The starting design was a 75-residue minibinder against a probable nicotinate-nucleotide adenylyltransferase from an unclassified Acidobacteriota bacterium.

Target: MRVSKKIAILGGTFDPIHNGHLAAADTVASTFQVDEVHFVPAFSPPHKQSRGITSPFHRFSMVALATLPFDRFRTSTIEVDALEKRYTVETLEAMNRENPGAELLFIIGTDMYQEIEAWKNFRRLFDLAHLVIVNRPGFPFREDVAPFQVIKEPQVVTLPEKTAVFYLPFVELPISSTEIRDDRRRGAEVRQWLPPLVWSYIERNKLYS

Starting design: MEEESDEERRVRRALLMQMKAVLEVVLYTYGDEEFREIYEEFEEKFGDDGDDEDDPDFPDRVLMRLRRIIRRRRR

Folding the sequences together gives this model.
Amino acid sequence: MRVSKKIAILGGTFDPIHNGHLAAADTVASTFQVDEVHFVPAFSPPHKQSRGITSPFHRFSMVALATLPFDRFRTSTIEVDALEKRYTVETLEAMNRENPGAELLFIIGTDMYQEIEAWKNFRRLFDLAHLVIVNRPGFPFREDVAPFQVIKEPQVVTLPEKTAVFYLPFVELPISSTEIRDDRRRGAEVRQWLPPLVWSYIERNKLYS
Amino acid sequence: MEEESDEERRVRRALLMQMKAVLEVVLYTYGDEEFREIYEEFEEKFGDDGDDEDDPDFPDRVLMRLRRIIRRRRR
Repeated sequence: MRVSKKIAILGGTFDPIHNGHLAAADTVASTFQVDEVHFVPAFSPPHKQSRGITSPFHRFSMVALATLPFDRFRTSTIEVDALEKRYTVETLEAMNRENPGAELLFIIGTDMYQEIEAWKNFRRLFDLAHLVIVNRPGFPFREDVAPFQVIKEPQVVTLPEKTAVFYLPFVELPISSTEIRDDRRRGAEVRQWLPPLVWSYIERNKLYS
Repeated sequence: MEEESDEERRVRRALLMQMKAVLEVVLYTYGDEEFREIYEEFEEKFGDDGDDEDDPDFPDRVLMRLRRIIRRRRR
């Protein structure tokens, strides 16, 4: 059997993407020796209501700009190409079709993991991908959803053949897109939390001001 | 070539417009001849319509070229 390609997926609204997203993705990729990390911005068709959320096209552009400096980061159009709202299970199924034989890792924070039972076909997600749970401060890891392994410190981990759940408490997402948006609206400096090209995009397009 | 729906055409055009926006920010930030060359190739191929029937991978290739240049400059 050939060694399979390892692809991690980080989904999110990314309004905006920030250095915390990039740092978490990079650490997960090093831990599991991932070949590529695909950032998948949530997409709503332009004719659908999207109250209080920055245009999906702006968010896609910022993710594309943020990922440019990293050899193993990709911005995925997989949800845009579907031309319809996609649930996570459908995105993972499409990733499998486009990357036959790949091992998938799905990265989410403890905040999203708390609600995972409400996701469409959430048990199917566990069949499609390894889940990698990173720490969102203020949101405890749920131990009652599925069997899991804890990786307490930076190290290299070999993926098992059967999909598994991994909790990485040392990987944190302390930066909040909401706080970035609120701080910029108040005139506070936010540049330090953002990739340089993302800041340039926000400034040029007068976002969050 | 398969005929795409109006919705598919609208999304494809939106993606190409976003690629133009990405290129403009990169060019604004760095102002380099290499980025200008990529921008001009994009404009020649797509123009204002963003119509490239036979090159669906072009946006990905643009991103790969930008990534390569940006990586070089970080060194």

The binder's first helix lay across a largely hydrophobic surface, running from target Leu83 past Phe57, Phe60 and Leu65 to Leu197 and Tyr201. Its third helix covered target Leu68 and the loop containing Pro69 and Asp71. All structures were computed, and the binding outcomes were judged from those models rather than measured.

## Variant 1: R10E

R10E reversed the charge of binder Arg10, which had no stable target contact. It was predicted to be harmless. Glu10 was equally unengaged, and although binder Val11 picked up target Phe43, the parent sequence was retained.

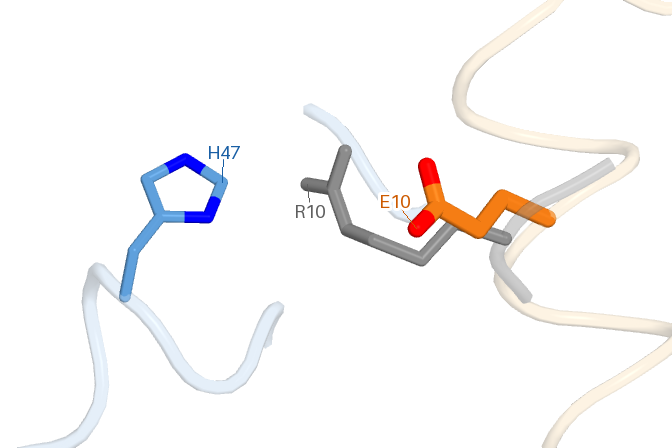
R10E near target His47, with the old side chain in gray, the new in orange and the target in blue. The close-ups each come from a single predicted structure, whose polar contacts are dashed; some don't hold up in repeat predictions, and the text doesn't count them.

## Variant 2: A14Q, L15V, Y28N, I70A

Binder Ala14 had rested on target Phe57, Leu15 on Phe60 and Val80, and Ile70 on Leu68 and Pro69, while Tyr28 grazed Arg204. The four mutations were predicted to weaken binding and were discarded. The complex could not be modelled reliably. Shortening Leu15 and Ile70 may have removed useful hydrophobic packing, but neither was tested alone.

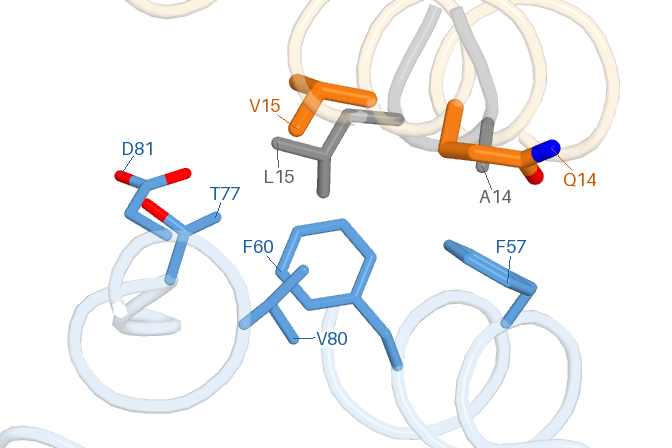
L15V and A14Q with target Phe57, Phe60, Thr77, Val80 and Asp81.

## Variant 3: D52F, M64R

Neither binder Asp52, in a loop, nor Met64, in the third helix, had a lasting target contact. Replacing them left predicted binding essentially unchanged. The new side chains also stayed clear of the target, and neither was kept.

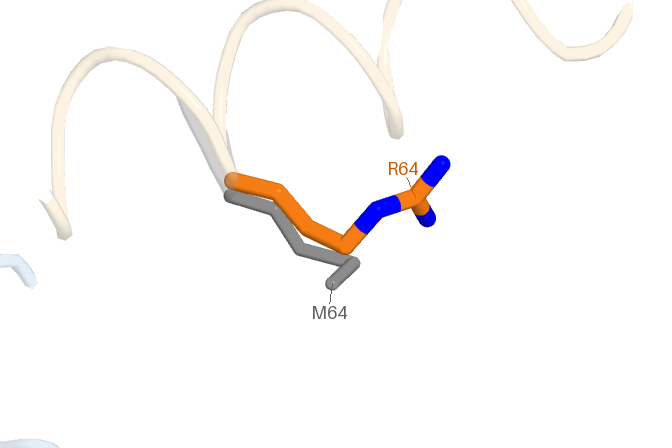
M64R, with no target residue near enough to draw.

## Variant 4: V11W, E24Q, Y30F, R67V

Binder Val11 had touched target Leu83, Tyr30 had touched Leu197, and Glu24 had brushed Arg204. Binder Arg67 lay against target Leu68 and Asp71, near Arg74, and hydrogen-bonded to the Phe73 backbone. This combination was predicted to be harmful and was dropped. Its binding mode was uncertain; valine's inability to form that side-chain hydrogen bond was one possible cause.

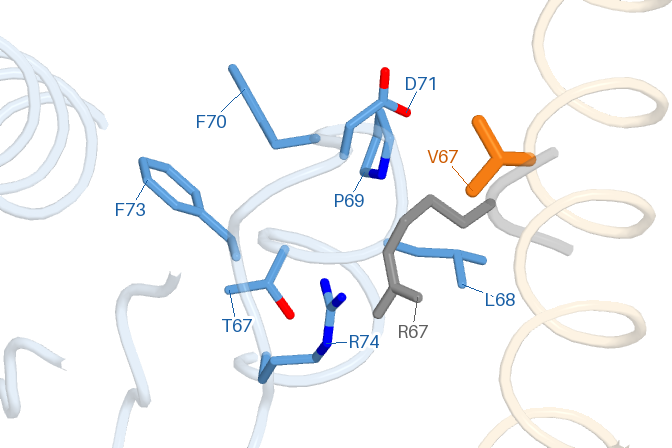
R67V beside target Leu68, Asp71, Phe73 and Arg74.

## Variant 5: V22A

V22A trimmed binder Val22, which sat against target Ser61 and Leu65. The mutation was predicted to weaken binding and was rejected. With this change alone, the binder could no longer be placed with confidence, suggesting that the center of the interface needed more hydrophobic bulk than alanine supplied.

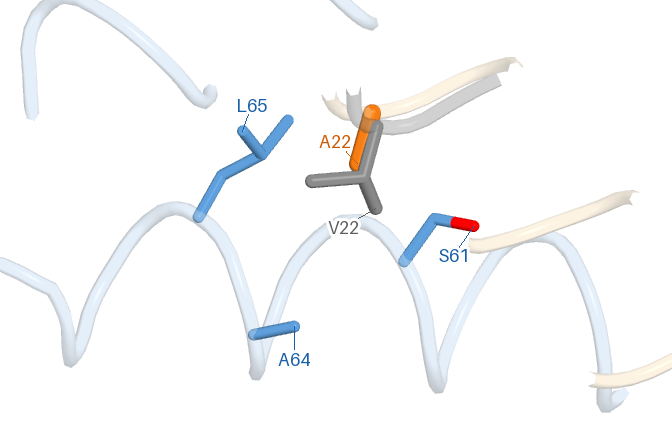
V22A facing target Ser61, Ala64 and Leu65.

## Variant 6: E8F, A14G, E24H, L66S

Binder Glu8, Ala14 and Leu66 had contacted target Leu83, Phe57 and Leu68, respectively, and Glu24 just reached Arg204. Weaker binding was predicted, so the parent sequence stood. No dependable arrangement emerged. Glycine may have loosened the helix, or serine left Leu68 exposed, but the effects could not be separated.

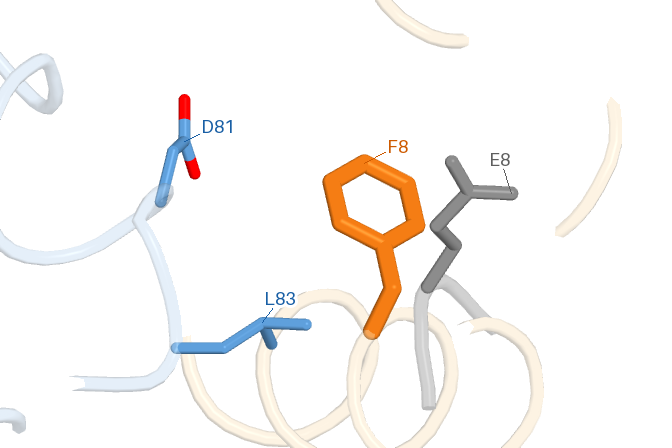
E8F near target Asp81 and Leu83.

## Variant 7: T29Q

Binder Thr29 had packed against target Leu197 and hydrogen-bonded to Ser200. T29Q was predicted to be harmless but was not adopted. Gln29 preserved both interactions, which probably explained the tolerance, although binder Val25 lost touch with target Ser200.

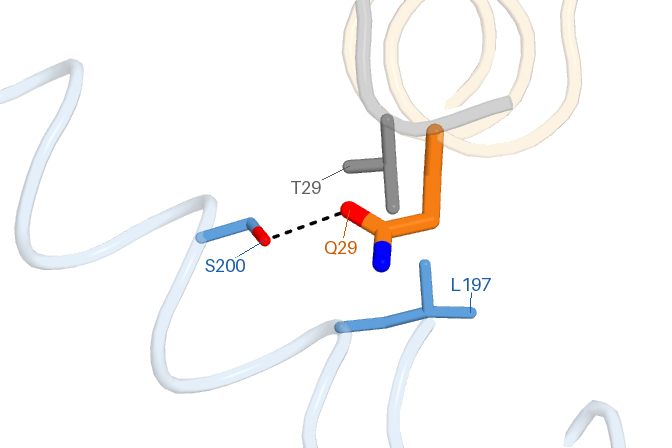
T29Q with target Leu197 and Ser200.

## Variant 8: E8Q, Q18H

Binder Glu8 had leaned on target Leu83, while Gln18 packed against Phe57 and hydrogen-bonded to its backbone and to Ser61. The pair was predicted to strengthen binding and entered the parent sequence. Gln8 and His18 kept the packing, but the hydrogen bonds disappeared, as did contacts of binder Val25 with target Ser200 and binder Tyr30 with target Leu197. The contacts did not explain the gain.

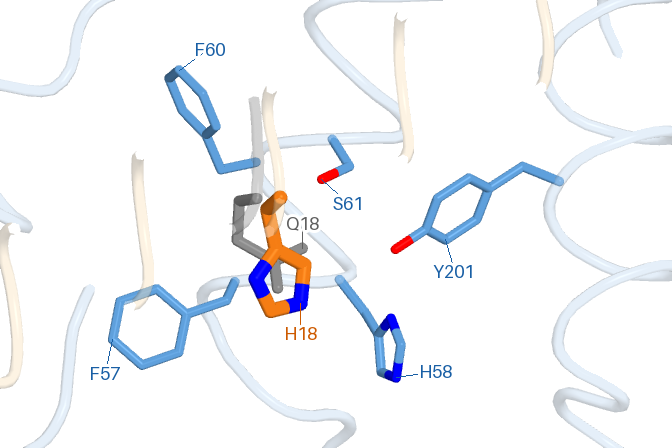
Q18H among target Phe57, His58, Phe60, Ser61 and Tyr201.

## Variant 9: E4R

E4R reversed the charge of binder Glu4, a loop residue with no persistent target contact. It was predicted to be helpful and was carried forward. Arg4 was also unengaged, but binder Arg12 formed a salt bridge with target Asp81, and binder Pro59 met target Phe60 and Thr77. The benefit seemed indirect, perhaps reflecting a less acidic binder tip near Asp81.

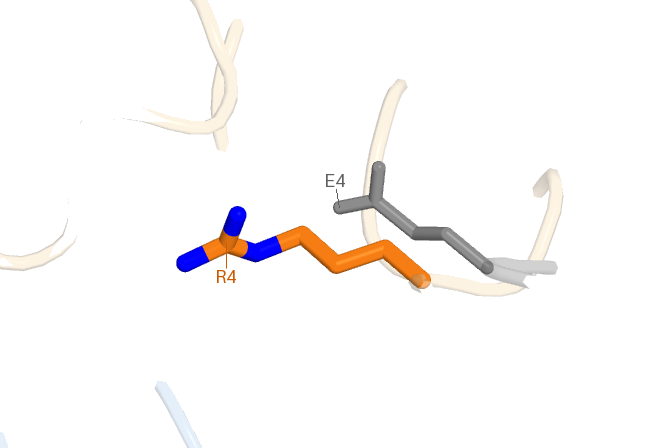
E4R, with no target residue within drawing range.

## Variant 10: V22I, V26L

Binder Val22 lay on target Ser61 and Leu65, whereas Val26 now only skimmed Leu65 and Leu68. Enlarging both was predicted to strengthen binding, giving a new parent sequence. Ile22 kept the same partners, and Leu26 settled against target Leu65 and Leu197, probably filling this hydrophobic patch better. Elsewhere, binder Arg4 gained a salt bridge to target Asp81, while binder Val11 and Pro59 lost some packing.

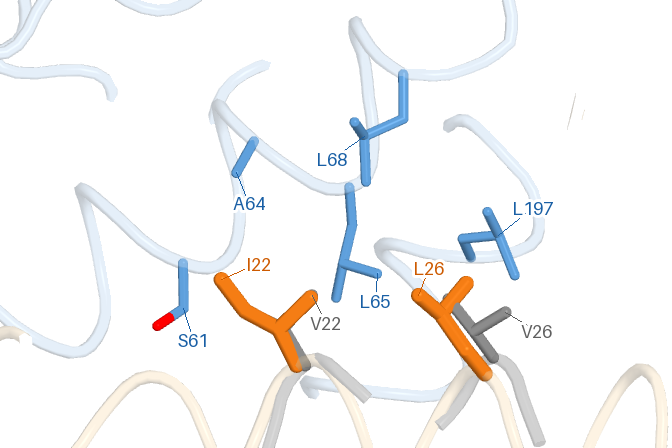
V22I and V26L with target Ser61, Leu65, Leu68 and Leu197.

## Variant 11: V11I, A14E, R67Q, R71L

In the parent sequence, binder Val11 touched target Phe43 and Ala14 touched Phe57. Binder Arg67 pressed against the similarly charged target Arg74, and binder Arg71 formed a salt bridge with Asp71. Together the mutations were predicted to be helpful, and all were kept.

Binder Ile11 and Glu14 both contacted target Phe57, and Leu71 covered Pro69 and Asp71. Binder Gln67 packed on target Leu68 and hydrogen-bonded to Arg74 and the backbones of Leu68, Phe70 and Phe73, although binder Arg4 lost its salt bridge. Exchanging repulsion for hydrogen bonds plausibly contributed, but no mutation was isolated.

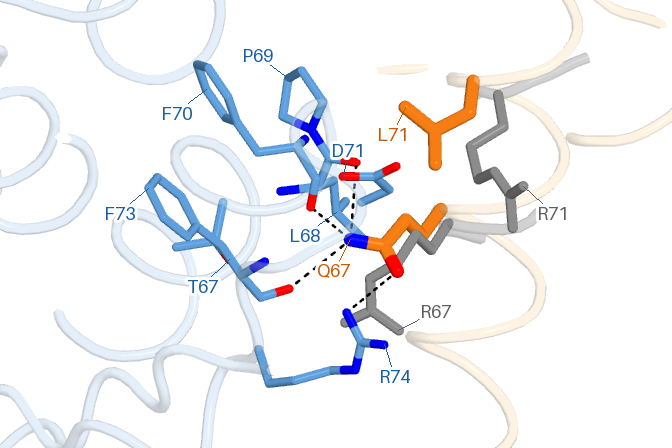
R67Q and R71L along target Leu68, Pro69, Phe70, Asp71, Phe73 and Arg74.

## Variant 12: E7Q, M19I, L26A, T29V

Binder Glu7 had contacted target Leu83, Met19 had met Phe60, Leu26 had spanned Leu65 and Leu197, and Thr29 had touched Leu197. This variant was predicted to weaken binding greatly and was set aside. Gln7, Ile19 and Val29 kept their partners, but Ala26 no longer held the target, and binder His18 lost target His58. Removing Leu26 was the likeliest cause, though it was not tested separately.

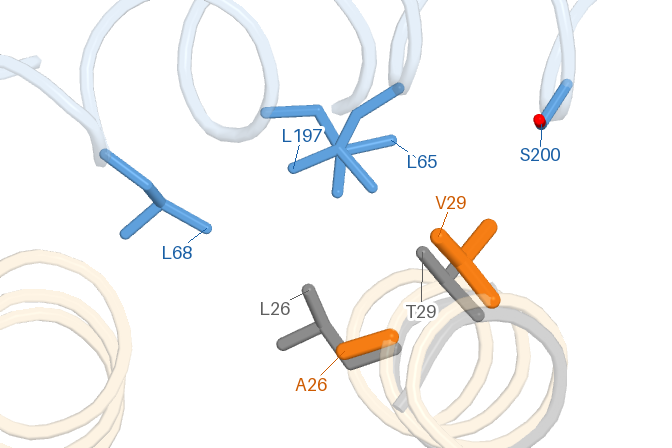
T29V and L26A opposite target Leu65, Leu68, Leu197 and Ser200.

## Variant 13: A21M, E24K, Y28D, E53S

Binder Ala21 had scarcely reached target Tyr201, Glu24 and Tyr28 only grazed Arg204, and Glu53 had no regular partner. Stronger binding was predicted, and the variant became the parent sequence. Binder Met21 packed against target Tyr201 and Asp28 formed a salt bridge with Arg204, while Ser53 stayed unengaged. These gains may have outweighed any repulsion from binder Lys24, which also lay against Arg204.

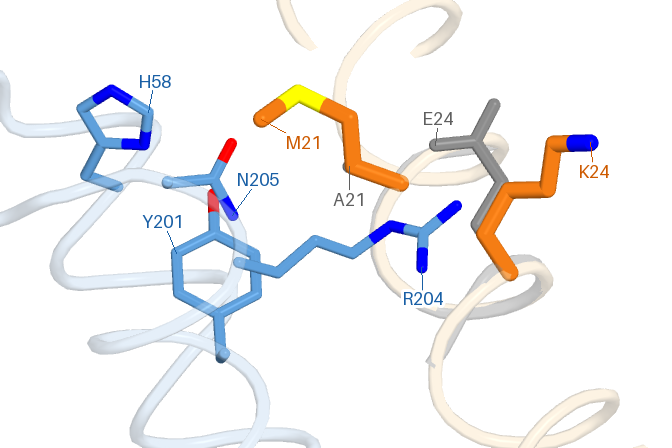
A21M and E24K near target His58, Tyr201, Arg204 and Asn205.

## Variant 14: M64R

M64R was tried with binder Met64 now lightly touching target Arg74. It was predicted to be harmless and was not retained. Binder Arg64 packed against that arginine, with added contact perhaps offsetting charge repulsion.

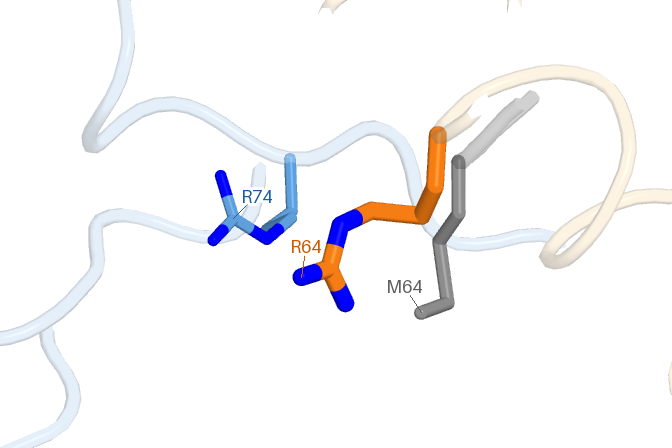
M64R beside target Arg74.

## Variant 15: E7I, M64R

Binder Glu7 and Met64 made marginal contact with target Leu83 and Arg74, respectively. Mutating both had little effect on predicted binding, so the parent sequence remained. Binder Ile7 and Arg4 packed on target Leu83, and Arg64 again met Arg74. Extra contact at these edges apparently added little.

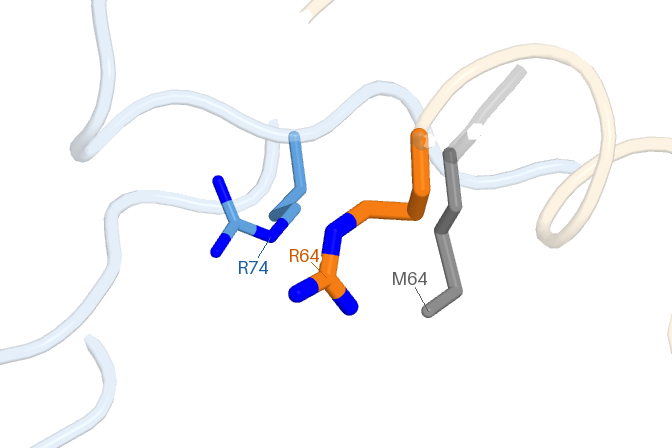
M64R, in the double mutant, next to target Arg74.

## What the predictions favored

The best design was variant 13, which accumulated the mutations of variants 8, 9, 10, 11 and 13. Its interface was modelled with confidence, and it was predicted to bind far more strongly than the starting design.

Final design: MEERSDEQRRIRRELLMHMKMILKVLLDTYGDEEFREIYEEFEEKFGDDGDDSDDPDFPDRVLMRLQRIILRRRR

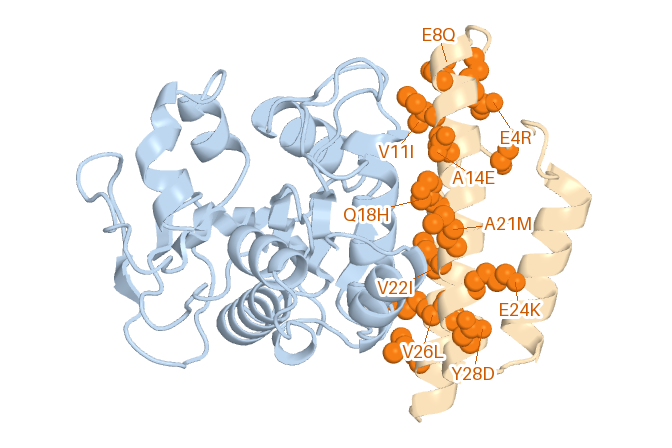
The final complex, with the target in pale blue, the binder in pale orange and side chains differing from the start as orange spheres.

The predictions favored substantial aliphatic side chains at binder positions 22 and 26, covering target Leu65 and Leu197. Binder Ile11, Leu15 and His18 surrounded target Phe57, and Met21 and Val25 met Tyr201. On the third helix, hydrophobic Leu66, Ile70 and Leu71 covered target Leu68 and Pro69, while neutral, polar Gln67 suited the neighboring backbone. At the margins, the favored designs paired binder Arg12 with target Asp81 and binder Asp28 with target Arg204. Many of these preferences came from combined mutations and remained inferences.

The clearest change to avoid was alanine at binder position 22. Variants that shortened binder Leu15, Leu26, Leu66 or Ile70, or put valine at position 67, were also predicted to bind more weakly, though each carried other mutations.